# Point Mutations in a Minibinder Against an Archaeal Acyltransferase Domain

The surface covered here is a mostly greasy patch formed by two strands and their neighbouring loops, with lysines and acidic residues around its rim. It belongs to the UDP-3-O-[3-hydroxymyristoyl] glucosamine N-acyltransferase non-repeat region domain-containing protein from Thermoproteota archaeon. The binder is a 70-residue minibinder.

Target sequence: MTFTNDMYPRAVSDSWEICKTLVKKGASIGANATIICNTTLGEYCMIGSGAVVTRDVPAHGLVVGNPARLVGYVCKCGQPLKDEISRDDKSIKMQCSKCNNETVISIKK

Starting binder sequence: QHFSFQFLNFPASNAEVEIERSRKDGKIKAKVKLDDDDKPTKEAELTMDEKEGVGDIRVDPNLSVRFEVH

A model of the two together, with the target as the first chain:
């Protein structure tokens, strides 16, 4: 470690604090839902009415409440997903009982 | 301090909300951008004084975003 003799701040900057929230394709946001900045709403997720989202929502995730909690998954058509086709340590494949589309749900450690 | 958003109406396309805050000036700049594969990108921007606490931005007839400063 090299010692340096620095007696004053090197820079004073005009700081702009920046935060971004990304609402991905197909995300459905219920009336009066609140989204905290620095979050990503995953594709085709569903945010319940009046929910307060404080964390990222996974794709196809259904979240409700304050703070919003993940309570299930939905098809791109909006139907709750209940029928599991297969699973491995990283994902679950589900089939919609209404439209028969297959949806891959990511499971992260 | 942090920010929160309330979407009053919801579009079927990607939306990006960006907030910039200047400590020096006490100003907030909020930008909302809608990106739809089949339509031109729509954008709106609002600059407001931080002490106002709440602001609204309308991107199109079907999308308004309300900001709150906490």
């Amino acid at each position: 470690m090299t010692f340096t003799n620095d007696m004053y701040p090197r820079a004073v900057s005009d700081s702009w604090e920046i935060c971004k929230t990304l609402v991905k394709k197909g995300a459905s946001i219920g009336a009066n839902a609140t989204i905290i900045c620095n979050t990503t709403l995953g594709e085709y997720c569903m945010i319940g009415s009046g929910a307060v989202v404080t964390r990222d929502v996974p794709a196809h995730g259904l979240v409700v409440g304050n703070p919003a909690r993940l309570v299930g998954y939905v098809c791109k058509c909006g139907q709750p997903l209940k029928d599991e086709i297969s699973r491995d340590d990283k994902s679950i494949k589900m089939q919609c009982s209404k439209c028969n589309n297959e949806t891959v749900i990511s499971i992260k450690k | 301090q942090h920010f929160s958003f309330q979407f009053l109406n919801f579009p079927a396309s990607n939306a990006e909300v960006e907030i910039e805050r200047s400590r020096k000036d006490g100003k907030i700049k909020a930008k909302v951008k809608l990106d739809d594969d089949d339509k031109p990108t729509k954008e709106a921007e609002l600059t407001m004084d931080e002490k106002e606490g709440v602001g609204d931005i309308r991107v199109d007839p079907n999308l308004s975003v309300r900001f709150e400063v906490h």

Every structure and every binding outcome below was computed from models, not measured at the bench.

In the starting model, the target's strand residues Ile18 to Val23 and Thr34 to Ile36 faced two binder strands. Binder Phe3, Phe5, Phe7 and Phe10 covered Cys19, Thr21, Val23, Ile29 and Ile35. Binder Glu18 and Glu20 lay near the target's Trp16 and Ile18, and binder Asn14 reached Lys24 and Lys25. Each candidate below was compared with the baseline, the best design at that point, and replaced it only by ranking higher.

1. The first candidate carried P11K, in a binder loop, and its predicted affinity was essentially unchanged, so the baseline stayed. Pro11 had only grazed the target's Ala27, and Lys11 did the same. Elsewhere, binder Arg21 gained a salt bridge with target Glu17. With so little contact at position 11, a new charge there probably had little to act on.

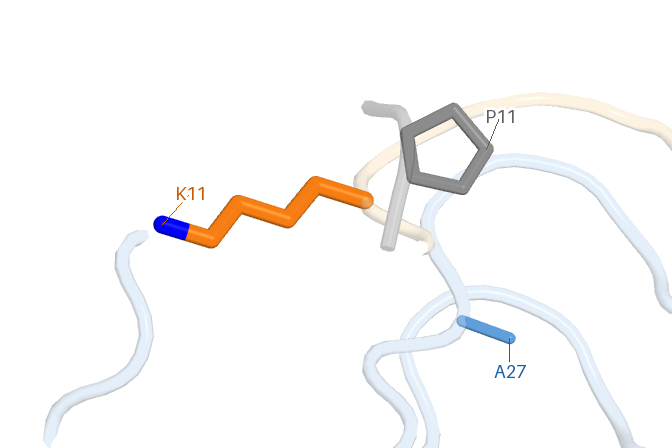
Close-up of P11K near target Ala27, with the old side chain gray, the new one orange and the target blue. Dashes in these pictures mark polar contacts in a single prediction; some don't hold up in repeat predictions, and the text doesn't count them.

2. F3Y/F5Y/A15V ranked level with the baseline, which was kept. Phe3 had touched Cys19, and Phe5 had touched Thr21 and Ile35. Both tyrosines held those contacts and also met Cys37, while all three positions kept their backbone hydrogen bonds to the target. Tyrosine is aromatic and close to phenylalanine in size, which may be why so little changed.

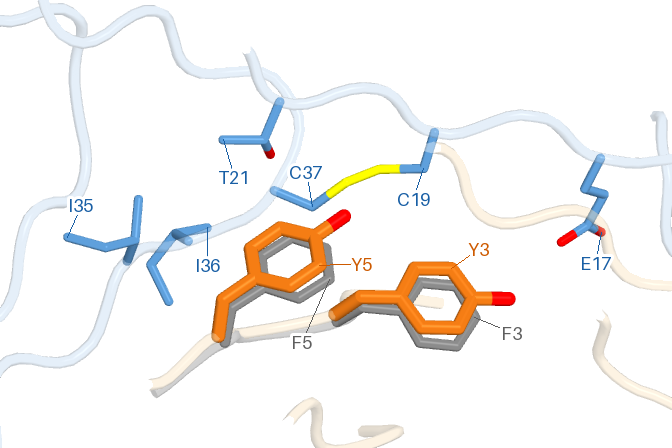
Close-up of F3Y and F5Y beside target Cys19, Thr21, Ile35 and Cys37.

3. F5R/I19A/E20D was inferior by the score, and the baseline was retained. In that baseline, Phe5 sat on Thr21 and Ile35, Ile19 shared a backbone hydrogen bond with Cys19, and Glu20 lay along Trp16 and Ile18. The new side chains were not placed firmly enough to read their contacts. Arginine's charge may suit this greasy spot poorly, but the three mutations cannot be separated.

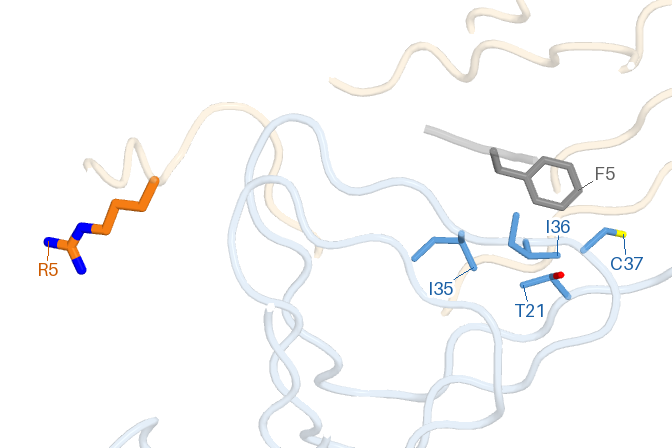
Close-up of F5R, laid onto the earlier design's pose, near target Thr21, Ile35, Ile36 and Cys37.

4. F3P, a single mutation in the loop before the first strand, ranked far higher and became the new baseline. Phe3 had rested on Cys19; Pro3 rested on Cys37 instead and kept the backbone hydrogen bond there. The binder shifted, and Phe7 gained backbone bonds with Asn32 and Ala33, as did Ser13 with Gly26. Phe5 left Ile35, Phe7 left Val23, and Ala15 lost its backbone bond to Val23. Proline's smaller size may have allowed the shift, though the contacts don't explain so large a gain.

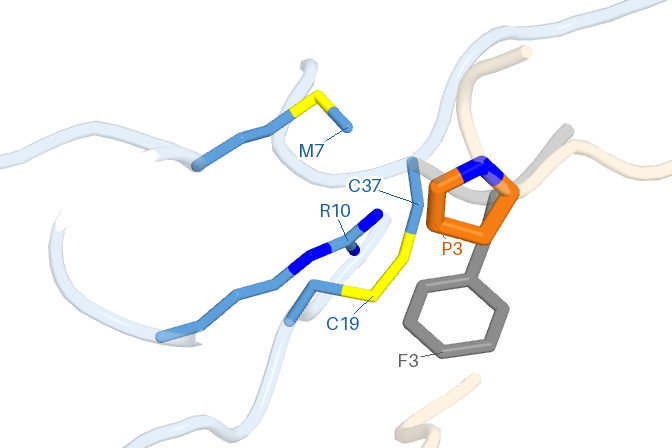
Close-up of F3P near target Met7, Arg10, Cys19 and Cys37.

5. S13E, in the loop leading into the second strand, is expected to be a much weaker binder, so the Pro3 baseline stood. Ser13 had shared a backbone hydrogen bond with Gly26; Glu13 lost it and only brushed Val23. The pose moved as well: Pro3 came away from Cys37, and Phe7 lost its bond with Asn32, although Phe5 regained Ile35. A larger, charged side chain may fit poorly here.

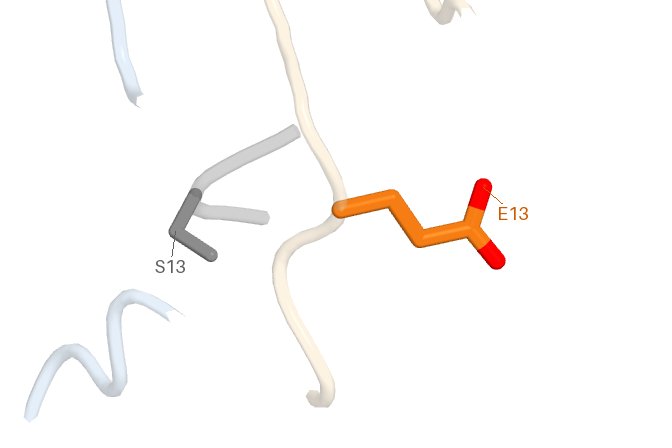
Close-up of S13E, with the old binder laid onto the new pose and no target residue close enough to be drawn.

6. F7W/L8Q/F10M had far lower predicted affinity, leaving the baseline in place. Phe7 had covered Ile29 and Ile35 while its backbone bonded to Asn32 and Ala33. Phe10 had covered Val23 and Ile29, and Leu8 had hardly met Asn32. The replacements had no reliable modelled position. Tryptophan's extra bulk is one possible cause, but the trial does not isolate it.

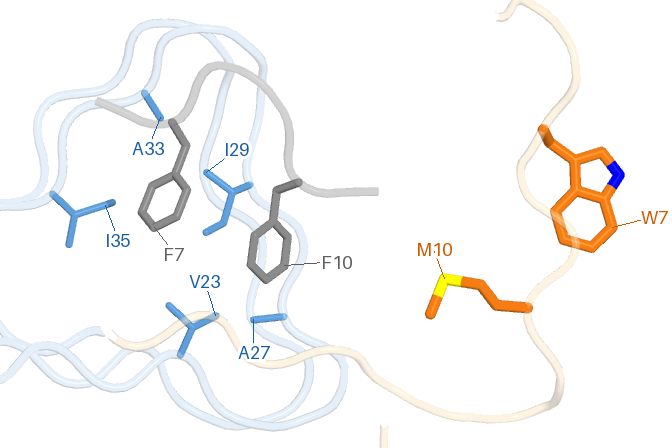
Close-up of F7W and F10M, laid onto the earlier design's pose, near target Val23, Ala27, Ile29, Ala33 and Ile35.

7. A15G/E16K/R21E ranked far lower, and the baseline was unchanged. Ala15 had made only slight contact around Val23 to Gly26, Glu16 had lain on Leu22, and Arg21 had covered Cys19 while sharing a backbone hydrogen bond with it. The model could not settle the new side chains. Two of these mutations reverse a charge, which may have hurt, but blame cannot be divided among the three.

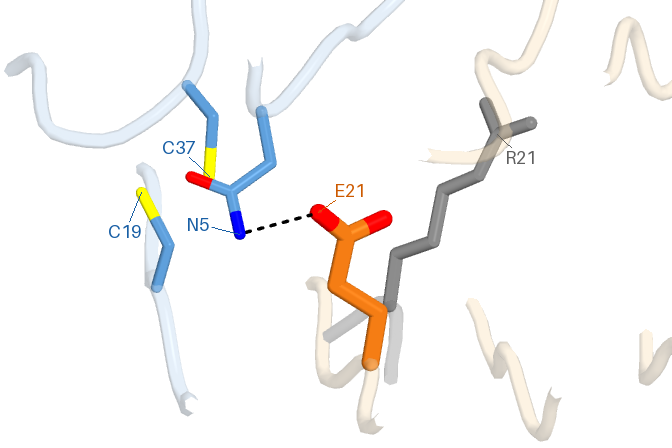
Close-up of R21E near target Asn5, Cys19 and Cys37.

8. R23K, in the loop after the second strand, was expected to be a weaker binder, and the baseline remained. Arg23's side chain had bonded to the backbone of Ser13 and formed a salt bridge with Glu17, and its backbone had also bonded to Glu17. Lys23 kept the salt bridge but lost both hydrogen bonds. Phe7 also lost its bond to Asn32 as the pose shifted. Since both side chains are positive, charge alone probably does not account for the drop.

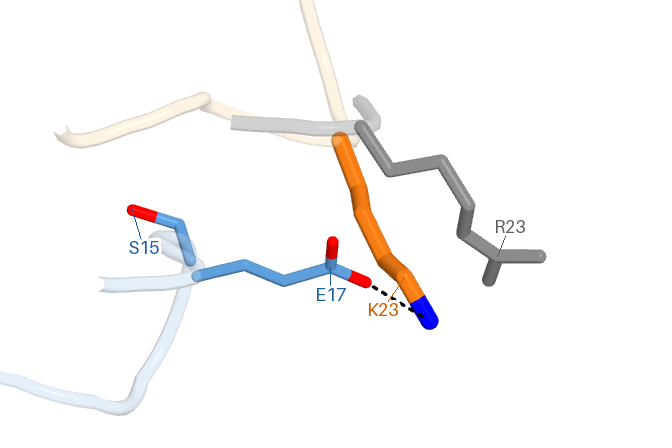
Close-up of R23K, with the old binder laid onto the new pose, near target Ser15 and Glu17.

9. S4T, on the first strand, was inferior by the score, so the baseline was kept. Ser4 had touched Ile36; the slightly larger Thr4 touched Ile36 and Thr34. The local gain came with a shift in which Phe7 lost its backbone bonds to Asn32 and Ala33, and Gln6 moved from Asn32 to Thr34. Those losses may have outweighed the added contact.

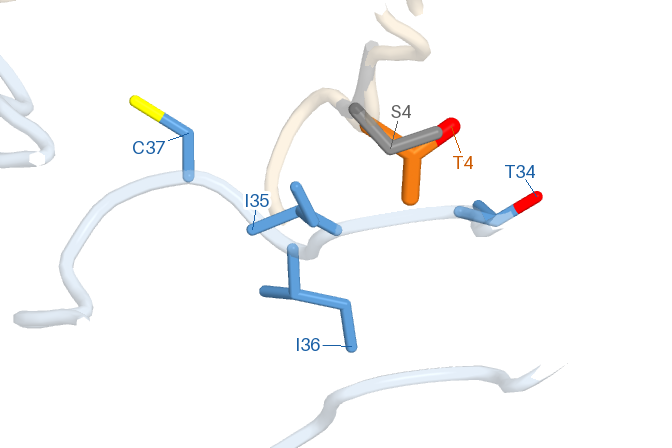
Close-up of S4T near target Thr34, Ile35, Ile36 and Cys37.

10. S13Q/E16M/E18H ranked far lower, and the baseline stayed. Ser13 had supplied the backbone bond to Gly26, Glu16 had lain on Leu22, and Glu18 had formed a salt bridge with Lys20. None of the new side chains could be placed with confidence. Losing Glu18's negative charge opposite a lysine may have contributed, alongside the other two mutations.

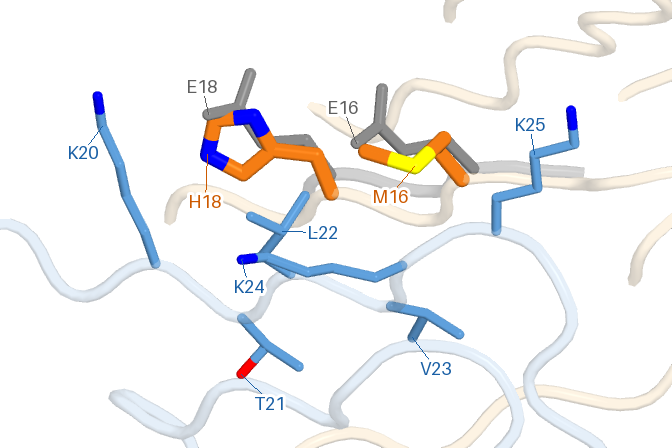
Close-up of E16M and E18H, laid onto the earlier design's pose, near target Lys20 to Lys25.

11. P3F/S22N/K27R had far lower predicted affinity and did not displace the baseline. Phe3 went back to Cys19 and kept its backbone bond to Cys37, while Asn22 and Arg27 both reached Trp16. Against those gains, Phe7 lost its backbone bonds to Asn32 and Ala33. The bulk of phenylalanine may have undone the earlier shift, but this combination cannot prove it.

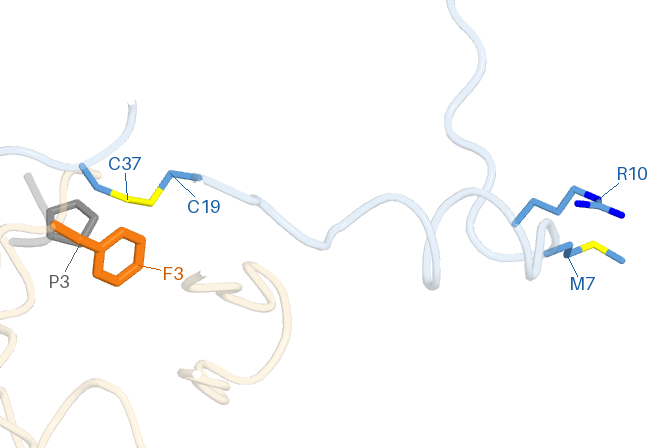
Close-up of P3F near target Met7, Arg10, Cys19 and Cys37.

12. P3W, tried alone, is expected to be a far weaker binder, and the baseline held. Trp3 kept the backbone bond to Cys37, but its side chain no longer rested there. Gln6 lost its contact and hydrogen bond with Asn32, and Phe7 lost its bond to the same residue while regaining Val23. A large aromatic side chain probably disturbs this pose.

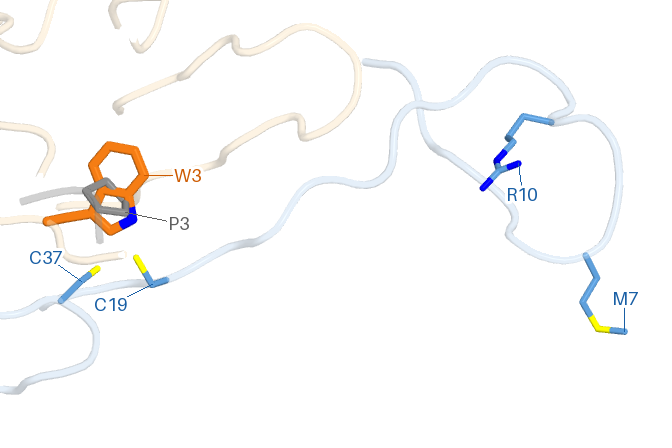
Close-up of P3W near target Met7, Arg10, Cys19 and Cys37.

13. S4T/F5L/N14E ranked higher than the baseline and replaced it. Thr4 moved from Ile36 to Thr34, Leu5 added Thr21 to its contact with Cys37 and kept its backbone bond to Ile35, and Glu14 settled against Lys24. The pose shifted so that Gln1's backbone bonded to Trp16 and His2 lay on Trp16 and Cys19, while Gln6 and Phe7 lost their bonds to Asn32. Opposite charges at Glu14 and Lys24 may help, but the gain belongs to the set; S4T alone had ranked lower.

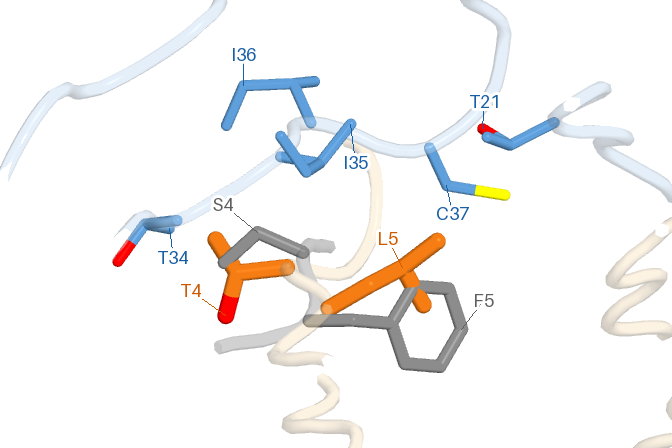
Close-up of S4T and F5L near target Thr21, Thr34, Ile35, Ile36 and Cys37.

14. L5S/A15L/I19L was far inferior by the score to this new baseline, which was kept. Ser5 lost every steady contact, including the backbone bond to Ile35. Leu15 added contact with Val23, and Leu19 left Trp16 for Asn5 and Cys37. The contacts of Gln1 and His2 with Trp16 also vanished. Small, polar serine probably covers the greasy patch poorly, though it was not tested alone.

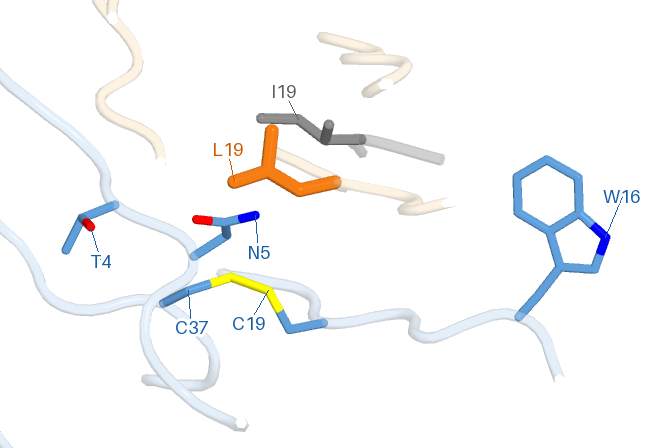
Close-up of I19L near target Thr4, Asn5, Trp16, Cys19 and Cys37.

15. S22N, on the second strand, left the predicted ranking about where it was, and the baseline did not change. Neither Ser22 nor Asn22 had a steady contact with the target. Swapping one polar side chain for another away from the interface would be expected to matter little.

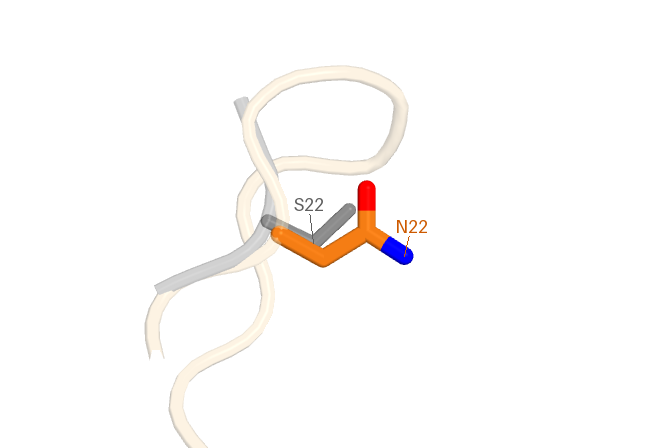
Close-up of S22N, where no target residue is close enough to be drawn.

16. Q1K/L5I/R23Q matched the baseline in predicted affinity, so no replacement was made. Lys1 kept the backbone bond to Trp16, and Ile5 kept all of Leu5's contacts. Gln23 lost Arg23's salt bridge with Asp14, while Gln6 gained a hydrogen bond to Thr34. Leucine and isoleucine are alike in size and greasiness, which fits the steady result at position 5.

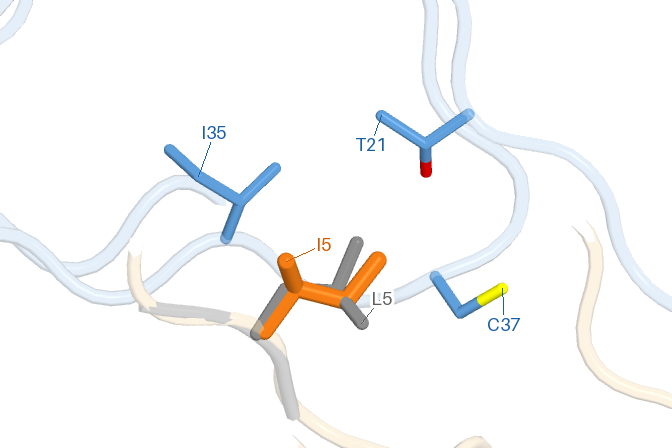
Close-up of L5I near target Thr21, Ile35 and Cys37.

17. L5A/E16L/R23S is expected to be a much weaker binder, and the baseline remained. Ala5 lost its steady contacts, Leu16 gave up the salt bridge with Lys20, and Ser23 gave up the one with Asp14. Gln1 and His2 also let go of Trp16. Less greasy bulk and fewer charge pairs may both have counted, in shares that cannot be told apart.

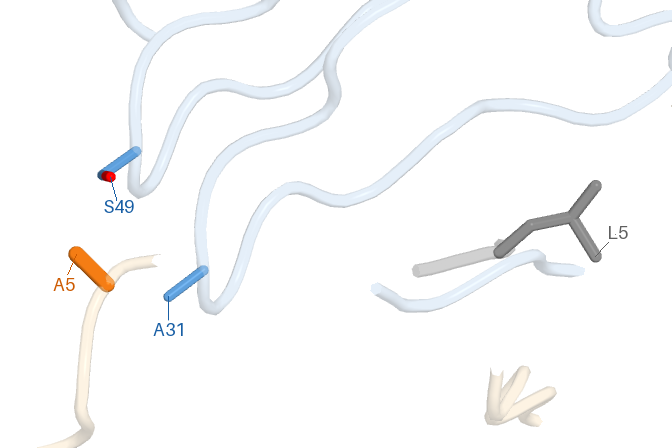
Close-up of L5A, with the old binder laid onto the new pose, near target Ala31 and Ser49.

18. L5Q/E16S/E20Q ranked far lower, and the baseline was retained. Gln5 kept its backbone bond to Ile35 and gained a hydrogen bond to Thr21, but left Cys37. Ser16 lost the salt bridge with Lys20, while Gln20 lay more firmly on Trp16 and Ile18. Gln1 and His2 again lost Trp16. The missing charge at position 16 may have cost more than the new polar contacts gave.

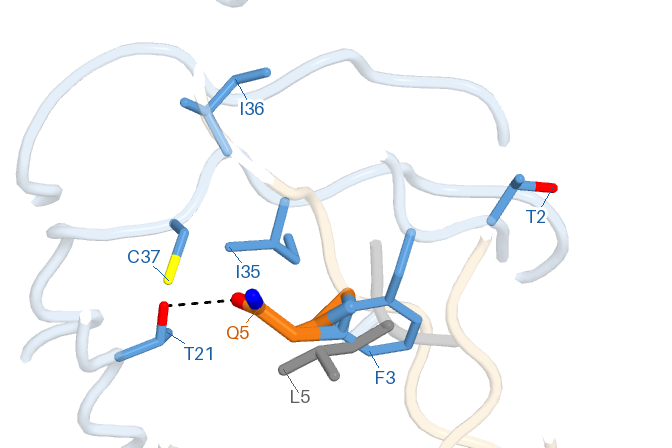
Close-up of L5Q near target Thr2, Phe3, Thr21, Ile35, Ile36 and Cys37.

19. A12I/E16F/E18A had far lower predicted affinity, and the baseline stood. Ile12 lost Ala12's backbone bond to Gly26. Phe16 touched Lys20 and Leu22 but could not form a salt bridge, and Ala18 gave up a second one with Lys20. Removing both negative charges facing this lysine probably hurt, although A12I may share the blame.

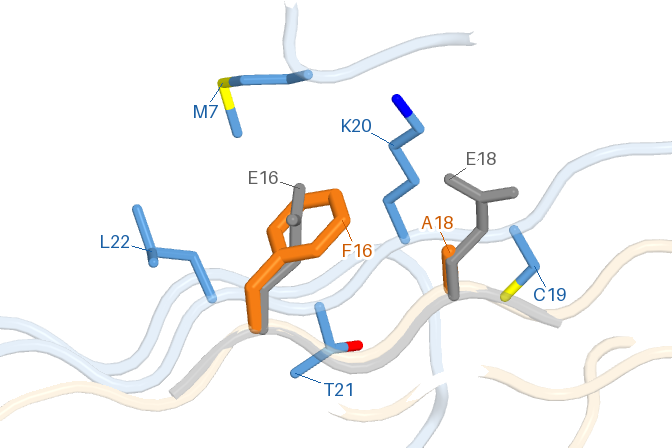
Close-up of E16F and E18A, with the old binder laid onto the new pose, near target Met7, Cys19, Lys20, Thr21 and Leu22.

The best design overall was the baseline set by S4T/F5L/N14E on top of F3P. It ranked far higher than the starting binder, and its modelled interface is confident.

Final binder sequence: QHPTLQFLNFPASEAEVEIERSRKDGKIKAKVKLDDDDKPTKEAELTMDEKEGVGDIRVDPNLSVRFEVH

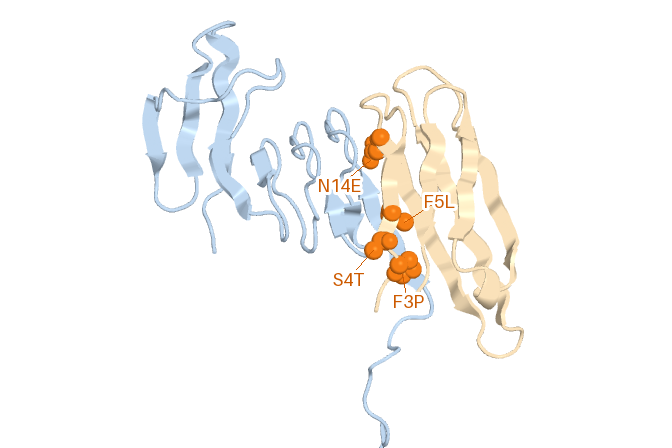
The whole final complex, with the target pale blue, the binder pale orange and the side chains that differ from the start shown as orange spheres.

What this target wants, as far as the predictions favor anything, is a compact greasy core with matched charges around it. Binder position 3, beside Cys37, favored proline: replacing phenylalanine with it brought a large gain, and tryptophan alone reversed the trend. Position 5, over Thr21 and Cys37, accepted leucine or isoleucine, while arginine, serine, alanine and glutamine appeared only in losing combinations. Phe7 and Phe10 cover Val23 and Ile29, and their only replacements, made together, fared badly.

Around the rim, Glu16 and Glu18 pair with Lys20, and every set that removed either one ranked far lower, always with other mutations present. Glu14 beside Lys24 came in with a winning set, so its own share is unknown. Position 13 is best kept small, since glutamate alone was costly. Arg23 is less clear: lysine alone ranked lower in an earlier pose, yet glutamine was tolerated later within a set. Positions 11 and 22 seemed indifferent to the single changes tried. The things to avoid are bulky aromatics at position 3, polar or very small side chains at position 5, and the loss of negative charge facing Lys20.